A minibinder against an IrrE N-terminal-like domain

The surface covered by the binder in this study was a patch of β-strands and adjoining loops on an IrrE N-terminal-like domain-containing protein from Bacillota. It presented aromatic and aliphatic side chains interspersed with polar and acidic ones. The binder was a helical miniprotein of 64 residues.

Target sequence: MIKNIVVELVKKYKTNCPFALAKELNINITYEPLGQTMGYYTKDFRIKFIHINQHLIKKERIFTCAHELGHAVVHTNVNTPFLKRHTLFSVAKIEREANTFAVELLLPDSTLQEYQEASLYTLADIAGIPKKLAELKKF

Starting binder sequence: DKEIKKEVEKQLRNSKELLEVKKKEYIKLKKEGKEKEAAIVDFEIGFITALITTSEVILNLLNQ

Folding the sequences together gives this model.
Amino acid sequence: MIKNIVVELVKKYKTNCPFALAKELNINITYEPLGQTMGYYTKDFRIKFIHINQHLIKKERIFTCAHELGHAVVHTNVNTPFLKRHTLFSVAKIEREANTFAVELLLPDSTLQEYQEASLYTLADIAGIPKKLAELKKF
Amino acid sequence: DKEIKKEVEKQLRNSKELLEVKKKEYIKLKKEGKEKEAAIVDFEIGFITALITTSEVILNLLNQ
Repeated sequence: MIKNIVVELVKKYKTNCPFALAKELNINITYEPLGQTMGYYTKDFRIKFIHINQHLIKKERIFTCAHELGHAVVHTNVNTPFLKRHTLFSVAKIEREANTFAVELLLPDSTLQEYQEASLYTLADIAGIPKKLAELKKF
Repeated sequence: DKEIKKEVEKQLRNSKELLEVKKKEYIKLKKEGKEKEAAIVDFEIGFITALITTSEVILNLLNQ
């Protein structure tokens, strides 16, 4: 399950920051003008890269990094730009898993327990999670 | 090694050349009002840009 992978990763490295986790996992983060695309995960010459659109605002960069980290951890050998061009069904499952990874990473259960008075959507917004994706959080 | 470096340098050169071709194609499509076609080329530009950055990072690592 995606949540278990996230929990173990956070436990091992003592952080839920996607940028810090990328560093711990030897994943290079680069910023490029990617047009309308938020980011990509690629593995070239056995080196892992998260590419982030340089025009994103801070909240968008955080979510994008977490999403692409999901690909790096769960879909390690899949170059995501190539997959997005070739199969709609496989893309939907793989993107849902990466979104689930990002949601679980950025919005841990401890945050929900600490701020029980706040709605899930308020906490997701603070964490940088797009509103429609907050419902991927599993309890 | 020397063979991997040659392959990365070739990828970098080819990617830079293709990027310039796609940028010109993008500008032409935008001027012609072909927004859907321009969006496809914009996606390709993003992918090629990522390949260029990747190649440059790898070359810097190999030169250390």

All structures and changes in binding described here came from computation, not measurement. Each trial applied one or more mutations to the best design so far, called the incumbent, and was compared with it.

The first trial, E7Q+G46F, removed a charge from the binder's first helix and added an aromatic ring to its second. The starting design could not be placed reliably on the target, so neither old residue had known contacts. The variant was predicted to bind more loosely. Its position was also uncertain, which left no contacts to explain the decline.

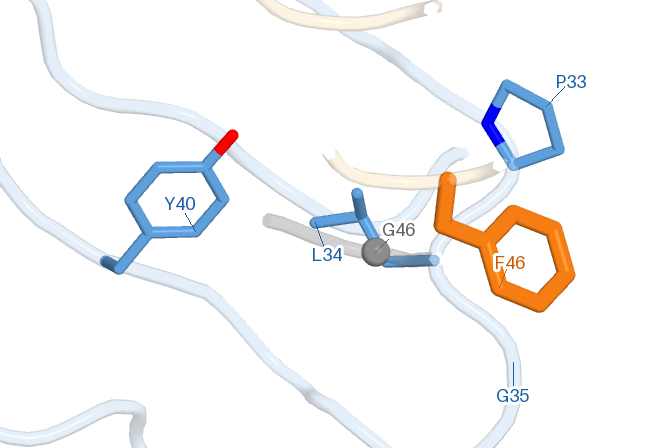
G46F near target P33, L34, G35 and Y40, with the old side chain in gray, the new one in orange and target residues in blue. The close-ups each come from a single predicted structure, whose polar contacts are dashed; the text goes by what most predictions agree on, which may be fewer bonds.

V8Y replaced a first-helix valine, likewise without assignable partners, with a larger aromatic residue. In the model it likely disfavored complex formation. No dependable binding mode emerged, and the cause remained unclear.

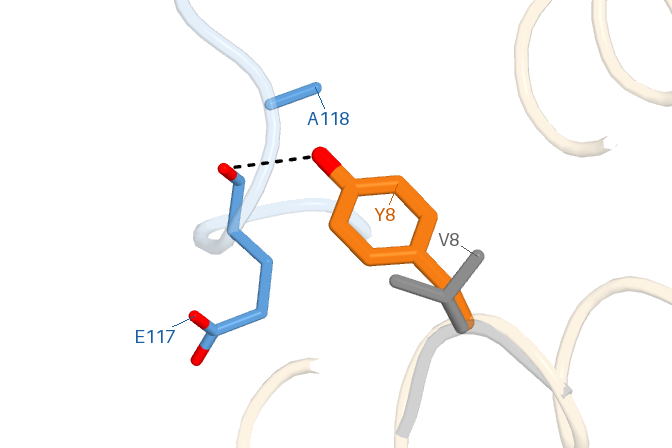
V8Y near target E117 and A118, with the old binder laid onto the new pose.

F43V+G46A changed two second-helix residues whose contacts were still undefined. Our calculations indicated that the pair favored complex formation, and it became the incumbent. The binder now had a definite position, with A46 against target L34 and V43 grazing target T37 and Y40. Removing the phenyl ring may have let the helix approach, while alanine may have steadied the helix and supplied a small nonpolar contact.

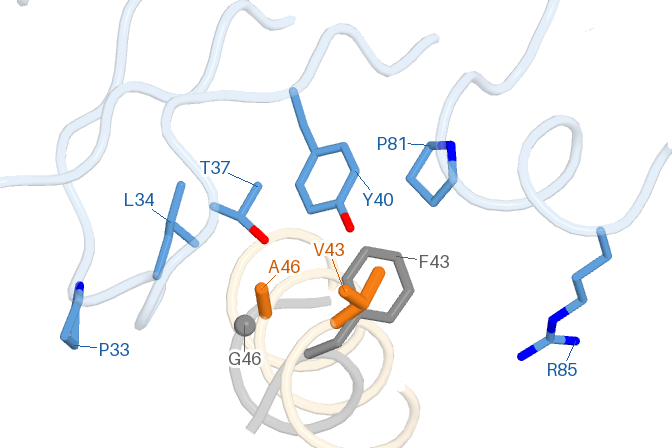
F43V+G46A with target P33, L34, T37, Y40, P81 and R85.

D42R+F47L altered two contact residues of the second helix. D42 had formed a hydrogen bond to the backbone of target Q36, and F47 had rested on target Y40 and P81. The variant was predicted to bind far more loosely, and its placement became unreliable. Either the charge reversal or the loss of the aromatic face could have been responsible.

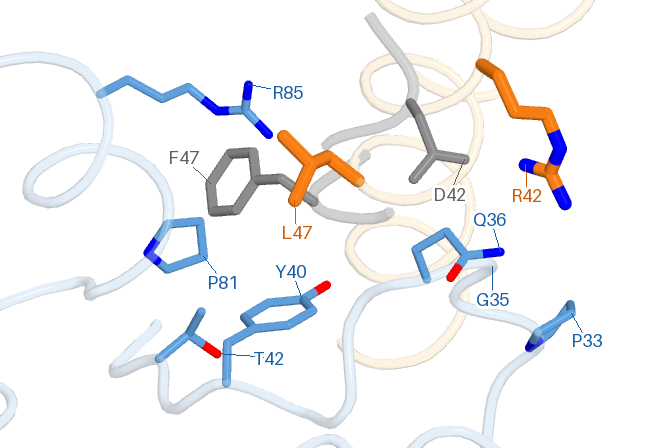
D42R+F47L with target Q36, Y40, P81 and neighboring residues.

V43F+T53N restored phenylalanine where valine had brushed target T37 and Y40. It also replaced a threonine that lay against target T30 and E32 and formed a hydrogen bond to E32. In the model, the pair likely disfavored complex formation strongly. The defined binding mode vanished, which fitted the idea that a ring at 43 was obstructive, although T53N may have contributed.

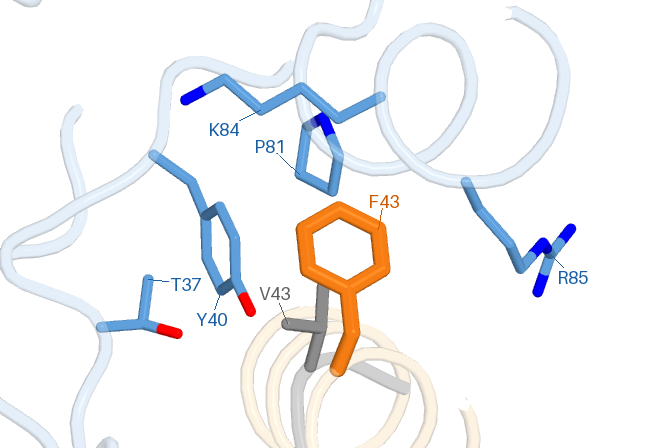
V43F with target T37, Y40, P81, K84 and R85.

T53R exchanged that same threonine, the neighbor of target T30 and hydrogen-bond partner of E32, for a long cationic residue. Our calculations indicated a roughly neutral effect, and the incumbent stayed. R53 still packed on both residues, but made neither a hydrogen bond nor a salt bridge to E32. The threonine's hydrogen bond therefore seemed dispensable when the packing was preserved.

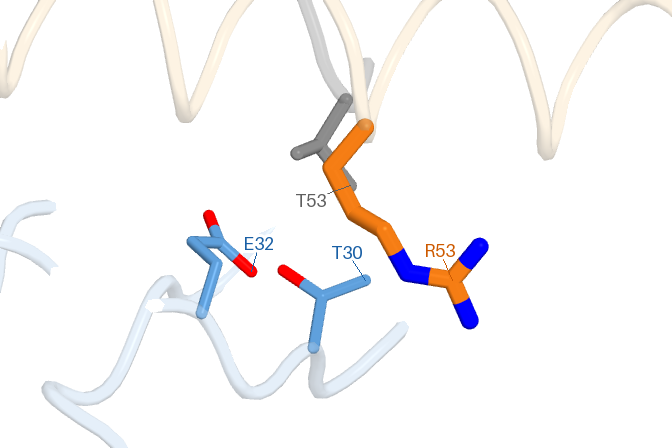
T53R with target T30 and E32.

V43T put a hydroxyl in place of one methyl group of the valine that skimmed target T37 and Y40. The variant was predicted to bind much like the incumbent and was not kept. T43 made the same glancing contacts, suggesting that polarity mattered little here at this side-chain size.

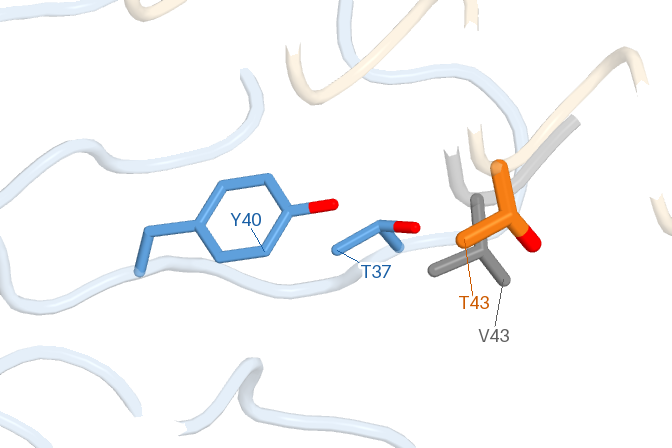
V43T with target T37 and Y40.

D42T changed only the aspartate that bonded to the backbone of target Q36. According to the model, it likely disfavored complex formation. The binder could no longer be positioned with confidence. A carboxylate is a good acceptor for a backbone NH, and the shorter, neutral threonine probably could not hold the target loop in the same way.

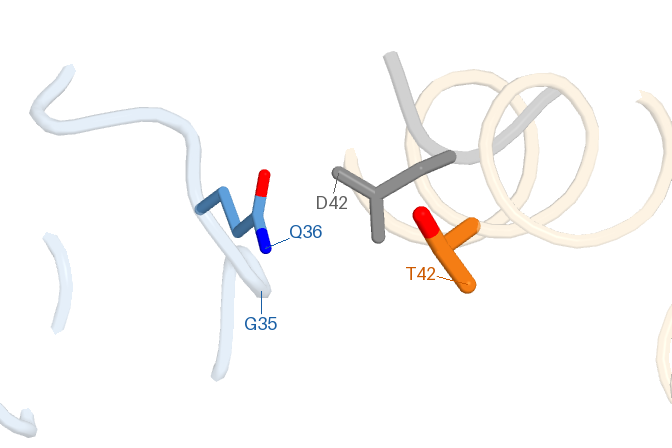
D42T with target G35 and Q36.

T49A trimmed a second-helix threonine that had been seated against target E32 and P33. Our calculations indicated that it strongly disfavored complex formation, and no reliable arrangement remained. Alanine generally suits a helix better than threonine, so the likelier cause was lost packing where the target's strand ran into a loop.

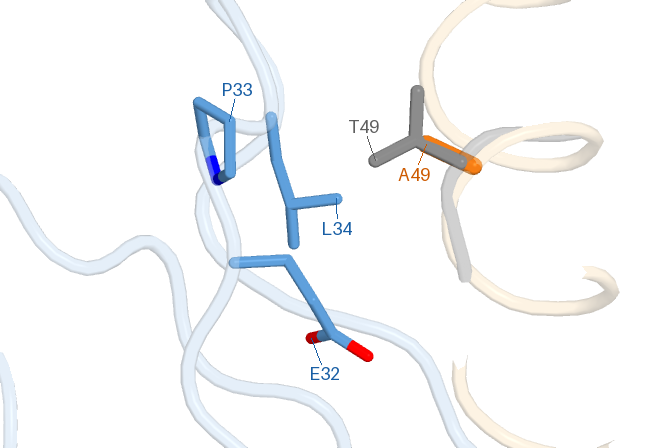
T49A with target E32, P33 and L34, the variant laid onto the earlier design's pose.

D42P+L51Y replaced the partner of the target Q36 backbone, along with a second-helix leucine that only just reached target D44. The variant was predicted to bind far more loosely and had no settled position. Proline removed the carboxylate and may have distorted the helix, though the bulkier tyrosine could also have been at fault.

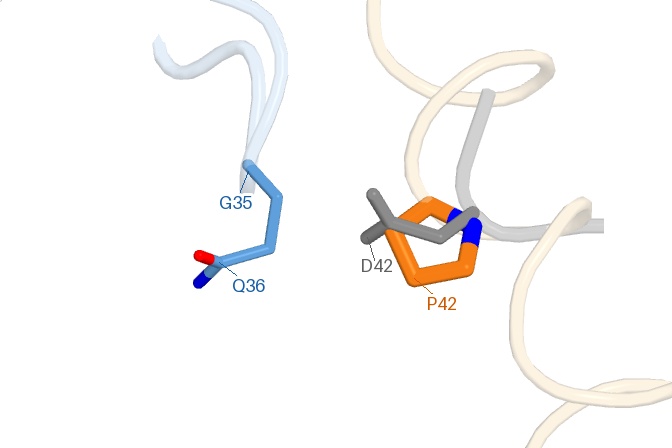
D42P with target G35 and Q36, the variant laid onto the earlier design's pose.

V8L+T53K lengthened the valine that packed on target F45 and the threonine that met target T30 and E32. In the model, this likely disfavored complex formation by a wide margin. The interface became indeterminate. Because arginine had been tolerated at 53, suspicion fell on crowding by leucine at 8, but the two mutations were not separated.

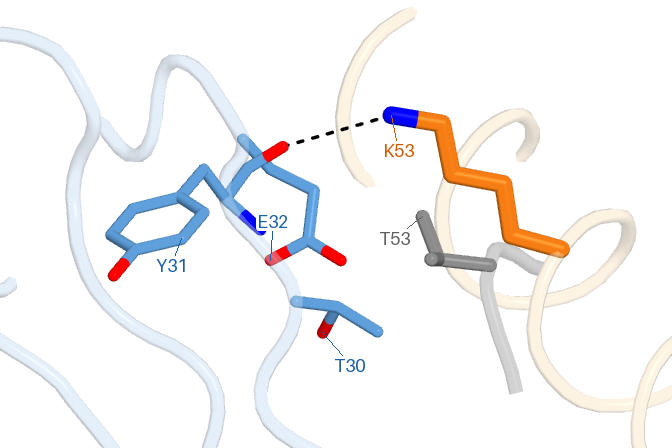
T53K with target T30, Y31 and E32.

A46Q introduced a longer, polar side chain where the binder's alanine had touched target L34. Our calculations indicated that it strongly disfavored complex formation. The binder lost its defined seat, probably because a space suited to a methyl group could not accommodate glutamine.

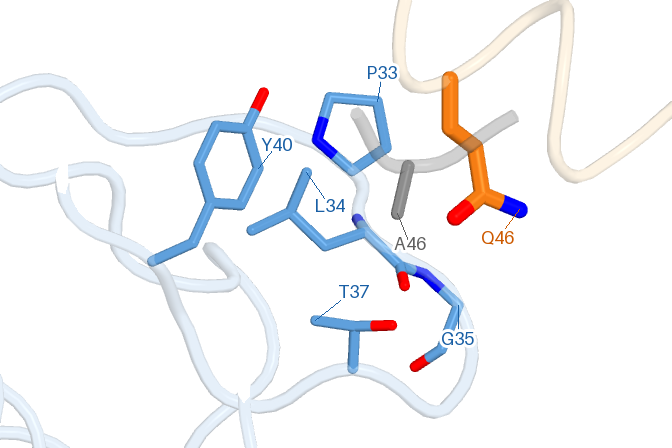
A46Q with target P33, L34, G35, T37 and Y40.

V8W+L51H placed aromatic rings at the valine lying on target F45 and at the leucine on the fringe of target D44. The variant was predicted to bind far more loosely, with no trustworthy pose. Tryptophan may have been too large beside F45, or the pair may have disturbed the packing between the binder's own helices.

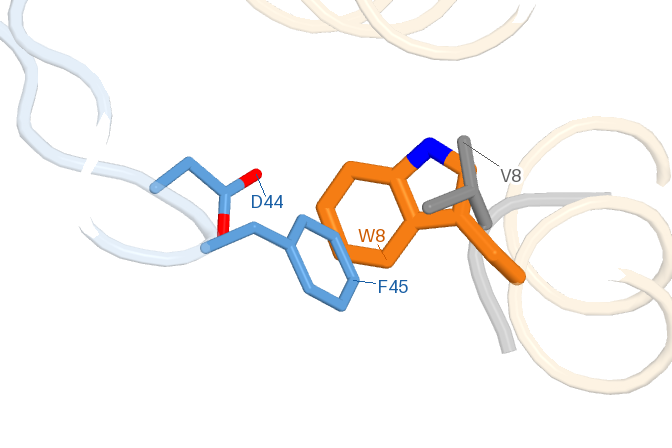
V8W with target D44 and F45, the variant laid onto the earlier design's pose.

T54S+L61M changed two residues toward the end of the second helix. T54 had packed on target D44 and F49 and formed a hydrogen bond to target H51, whereas L61 had no persistent partner. In the model, the pair likely favored complex formation strongly, and it became the incumbent. S54 stayed against F49 but now bonded to D44, and M61 lightly touched target N28 and I47. Losing a methyl group may have freed the hydroxyl to face the carboxylate, although the gain could not be assigned to either mutation alone.

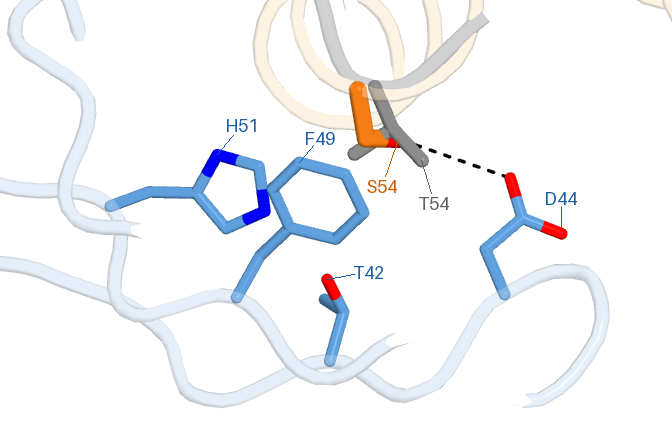
T54S with target T42, D44, F49 and H51.

Q11R+A50S altered a first-helix glutamine that leaned on target F45 and a second-helix alanine that lay on target H51. Our calculations indicated that the pair disfavored complex formation. R11 formed a salt bridge with target D44, and S50 remained against H51. However, binder S54 lost its hydrogen bond to D44, and binder I58 lost contact with target I47. Arginine may have competed with S54 for the carboxylate, or the added hydroxyl at 50 may have displaced the helix.

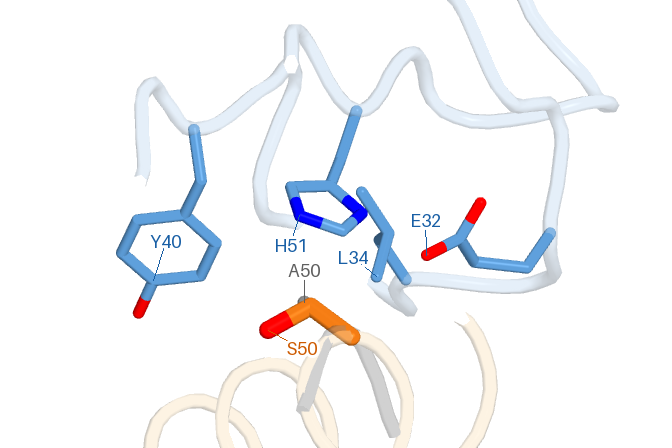
A50S with target E32, L34, Y40 and H51.

A50G removed the methyl group that had rested on target H51. The variant was predicted to bind far more tightly and became the incumbent. G50 itself made only faint contact with target E32, Y40 and H51, but the interface shifted around it. The backbone at binder A46 and F47 gained hydrogen bonds to target Y40, and binder D42 packed on target Q36. Meanwhile, F47 stopped packing on Y40, and binder Q11 left target F45. Glycine usually destabilizes a helix, but here it probably made room for the Y40 hydroxyl to reach the main chain.

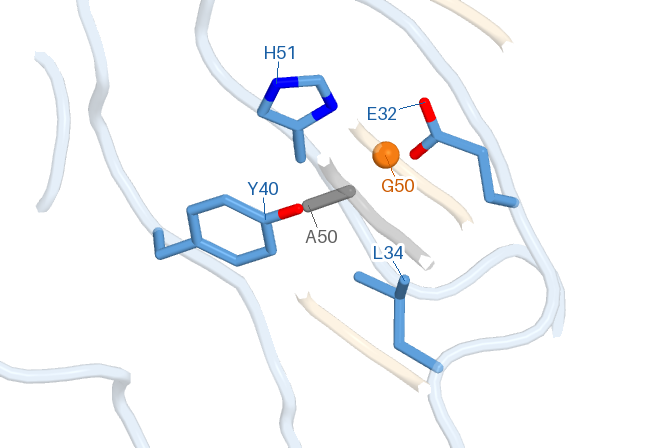
A50G with target E32, L34, Y40 and H51.

V8A+V43W shrank the valine on target F45 and enlarged the valine that by now packed on target F82. In the model, this likely disfavored complex formation strongly. A8 kept its contact with F45, joined by binder I4 and Q11. W43 lay on target P81 and R85, and binder E44 gained a salt bridge to R85. However, binder F47 parted from F82, and binder I58 from target I47. The new contacts apparently did not repay these losses, though either mutation could have caused the shift.

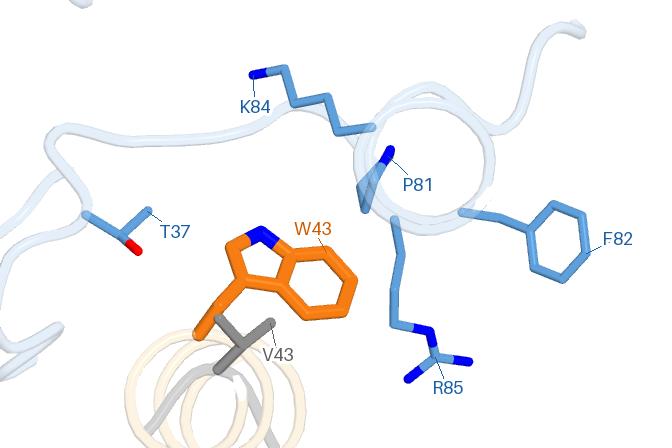
V43W with target T37, P81, F82, K84 and R85.

A46I enlarged the alanine that packed on target L34 and T37 and whose backbone bonded to target Y40. Our calculations indicated that it strongly disfavored complex formation. I46 retained only the L34 contact. Binder D42 lost both its hydrogen bond and its packing with target Q36, and binder V43 left target F82. Binder F47 returned to target Y40 and P81, and binder Q11 to target F45. The branched side chain probably wedged the helix away from the loop. Since both polar glutamine and nonpolar isoleucine fared badly here, size seemed to be the limit.

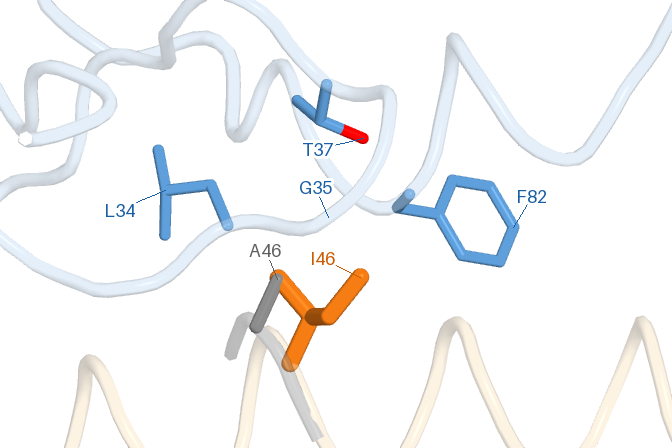
A46I with target L34, G35, T37 and F82.

The best design overall carried F43V+G46A+A50G+T54S+L61M. It was predicted to bind far more tightly than the starting design, through a confidently modelled interface.

Final binder sequence: DKEIKKEVEKQLRNSKELLEVKKKEYIKLKKEGKEKEAAIVDVEIAFITGLITSSEVILNMLNQ

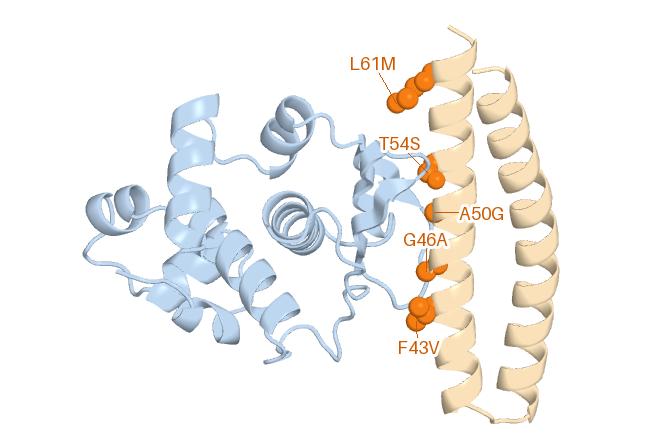
The whole final complex, with the target in pale blue, the binder in pale orange and the side chains that differ from the start as orange spheres.

For this target, the predictions favored a second helix lying close to the surface, with small residues at its center. Alanine suited binder position 46, against target L34 and T37, and glycine suited 50, with target Y40 bonding to the nearby backbone. On either side, they favored aspartate at 42 for the target Q36 backbone and threonine at 49 for packing on target E32, P33 and L34. Serine at 54, bonded to target D44, was favored together with methionine at 61. Nonpolar contacts completed the interface, with binder V43 and F47 on target F82, V8 on target F45, V57 on target F49, and I58 on target F45, I47 and F49. In the first helix, E7 also lay on target F45 and Q11 bonded to target D44. Position 53 accepted threonine or arginine, and 43 accepted valine or threonine.

The predictions argued against enlarging position 46, trimming 49 or giving up the carboxylate at 42. Large rings at 8 or 43 were also disfavored, though that evidence came mostly from paired mutations. Variants that gained a salt bridge while losing established contacts fared worse, so the computed preference was for a close fit that preserved the existing hydrogen bonds and packing.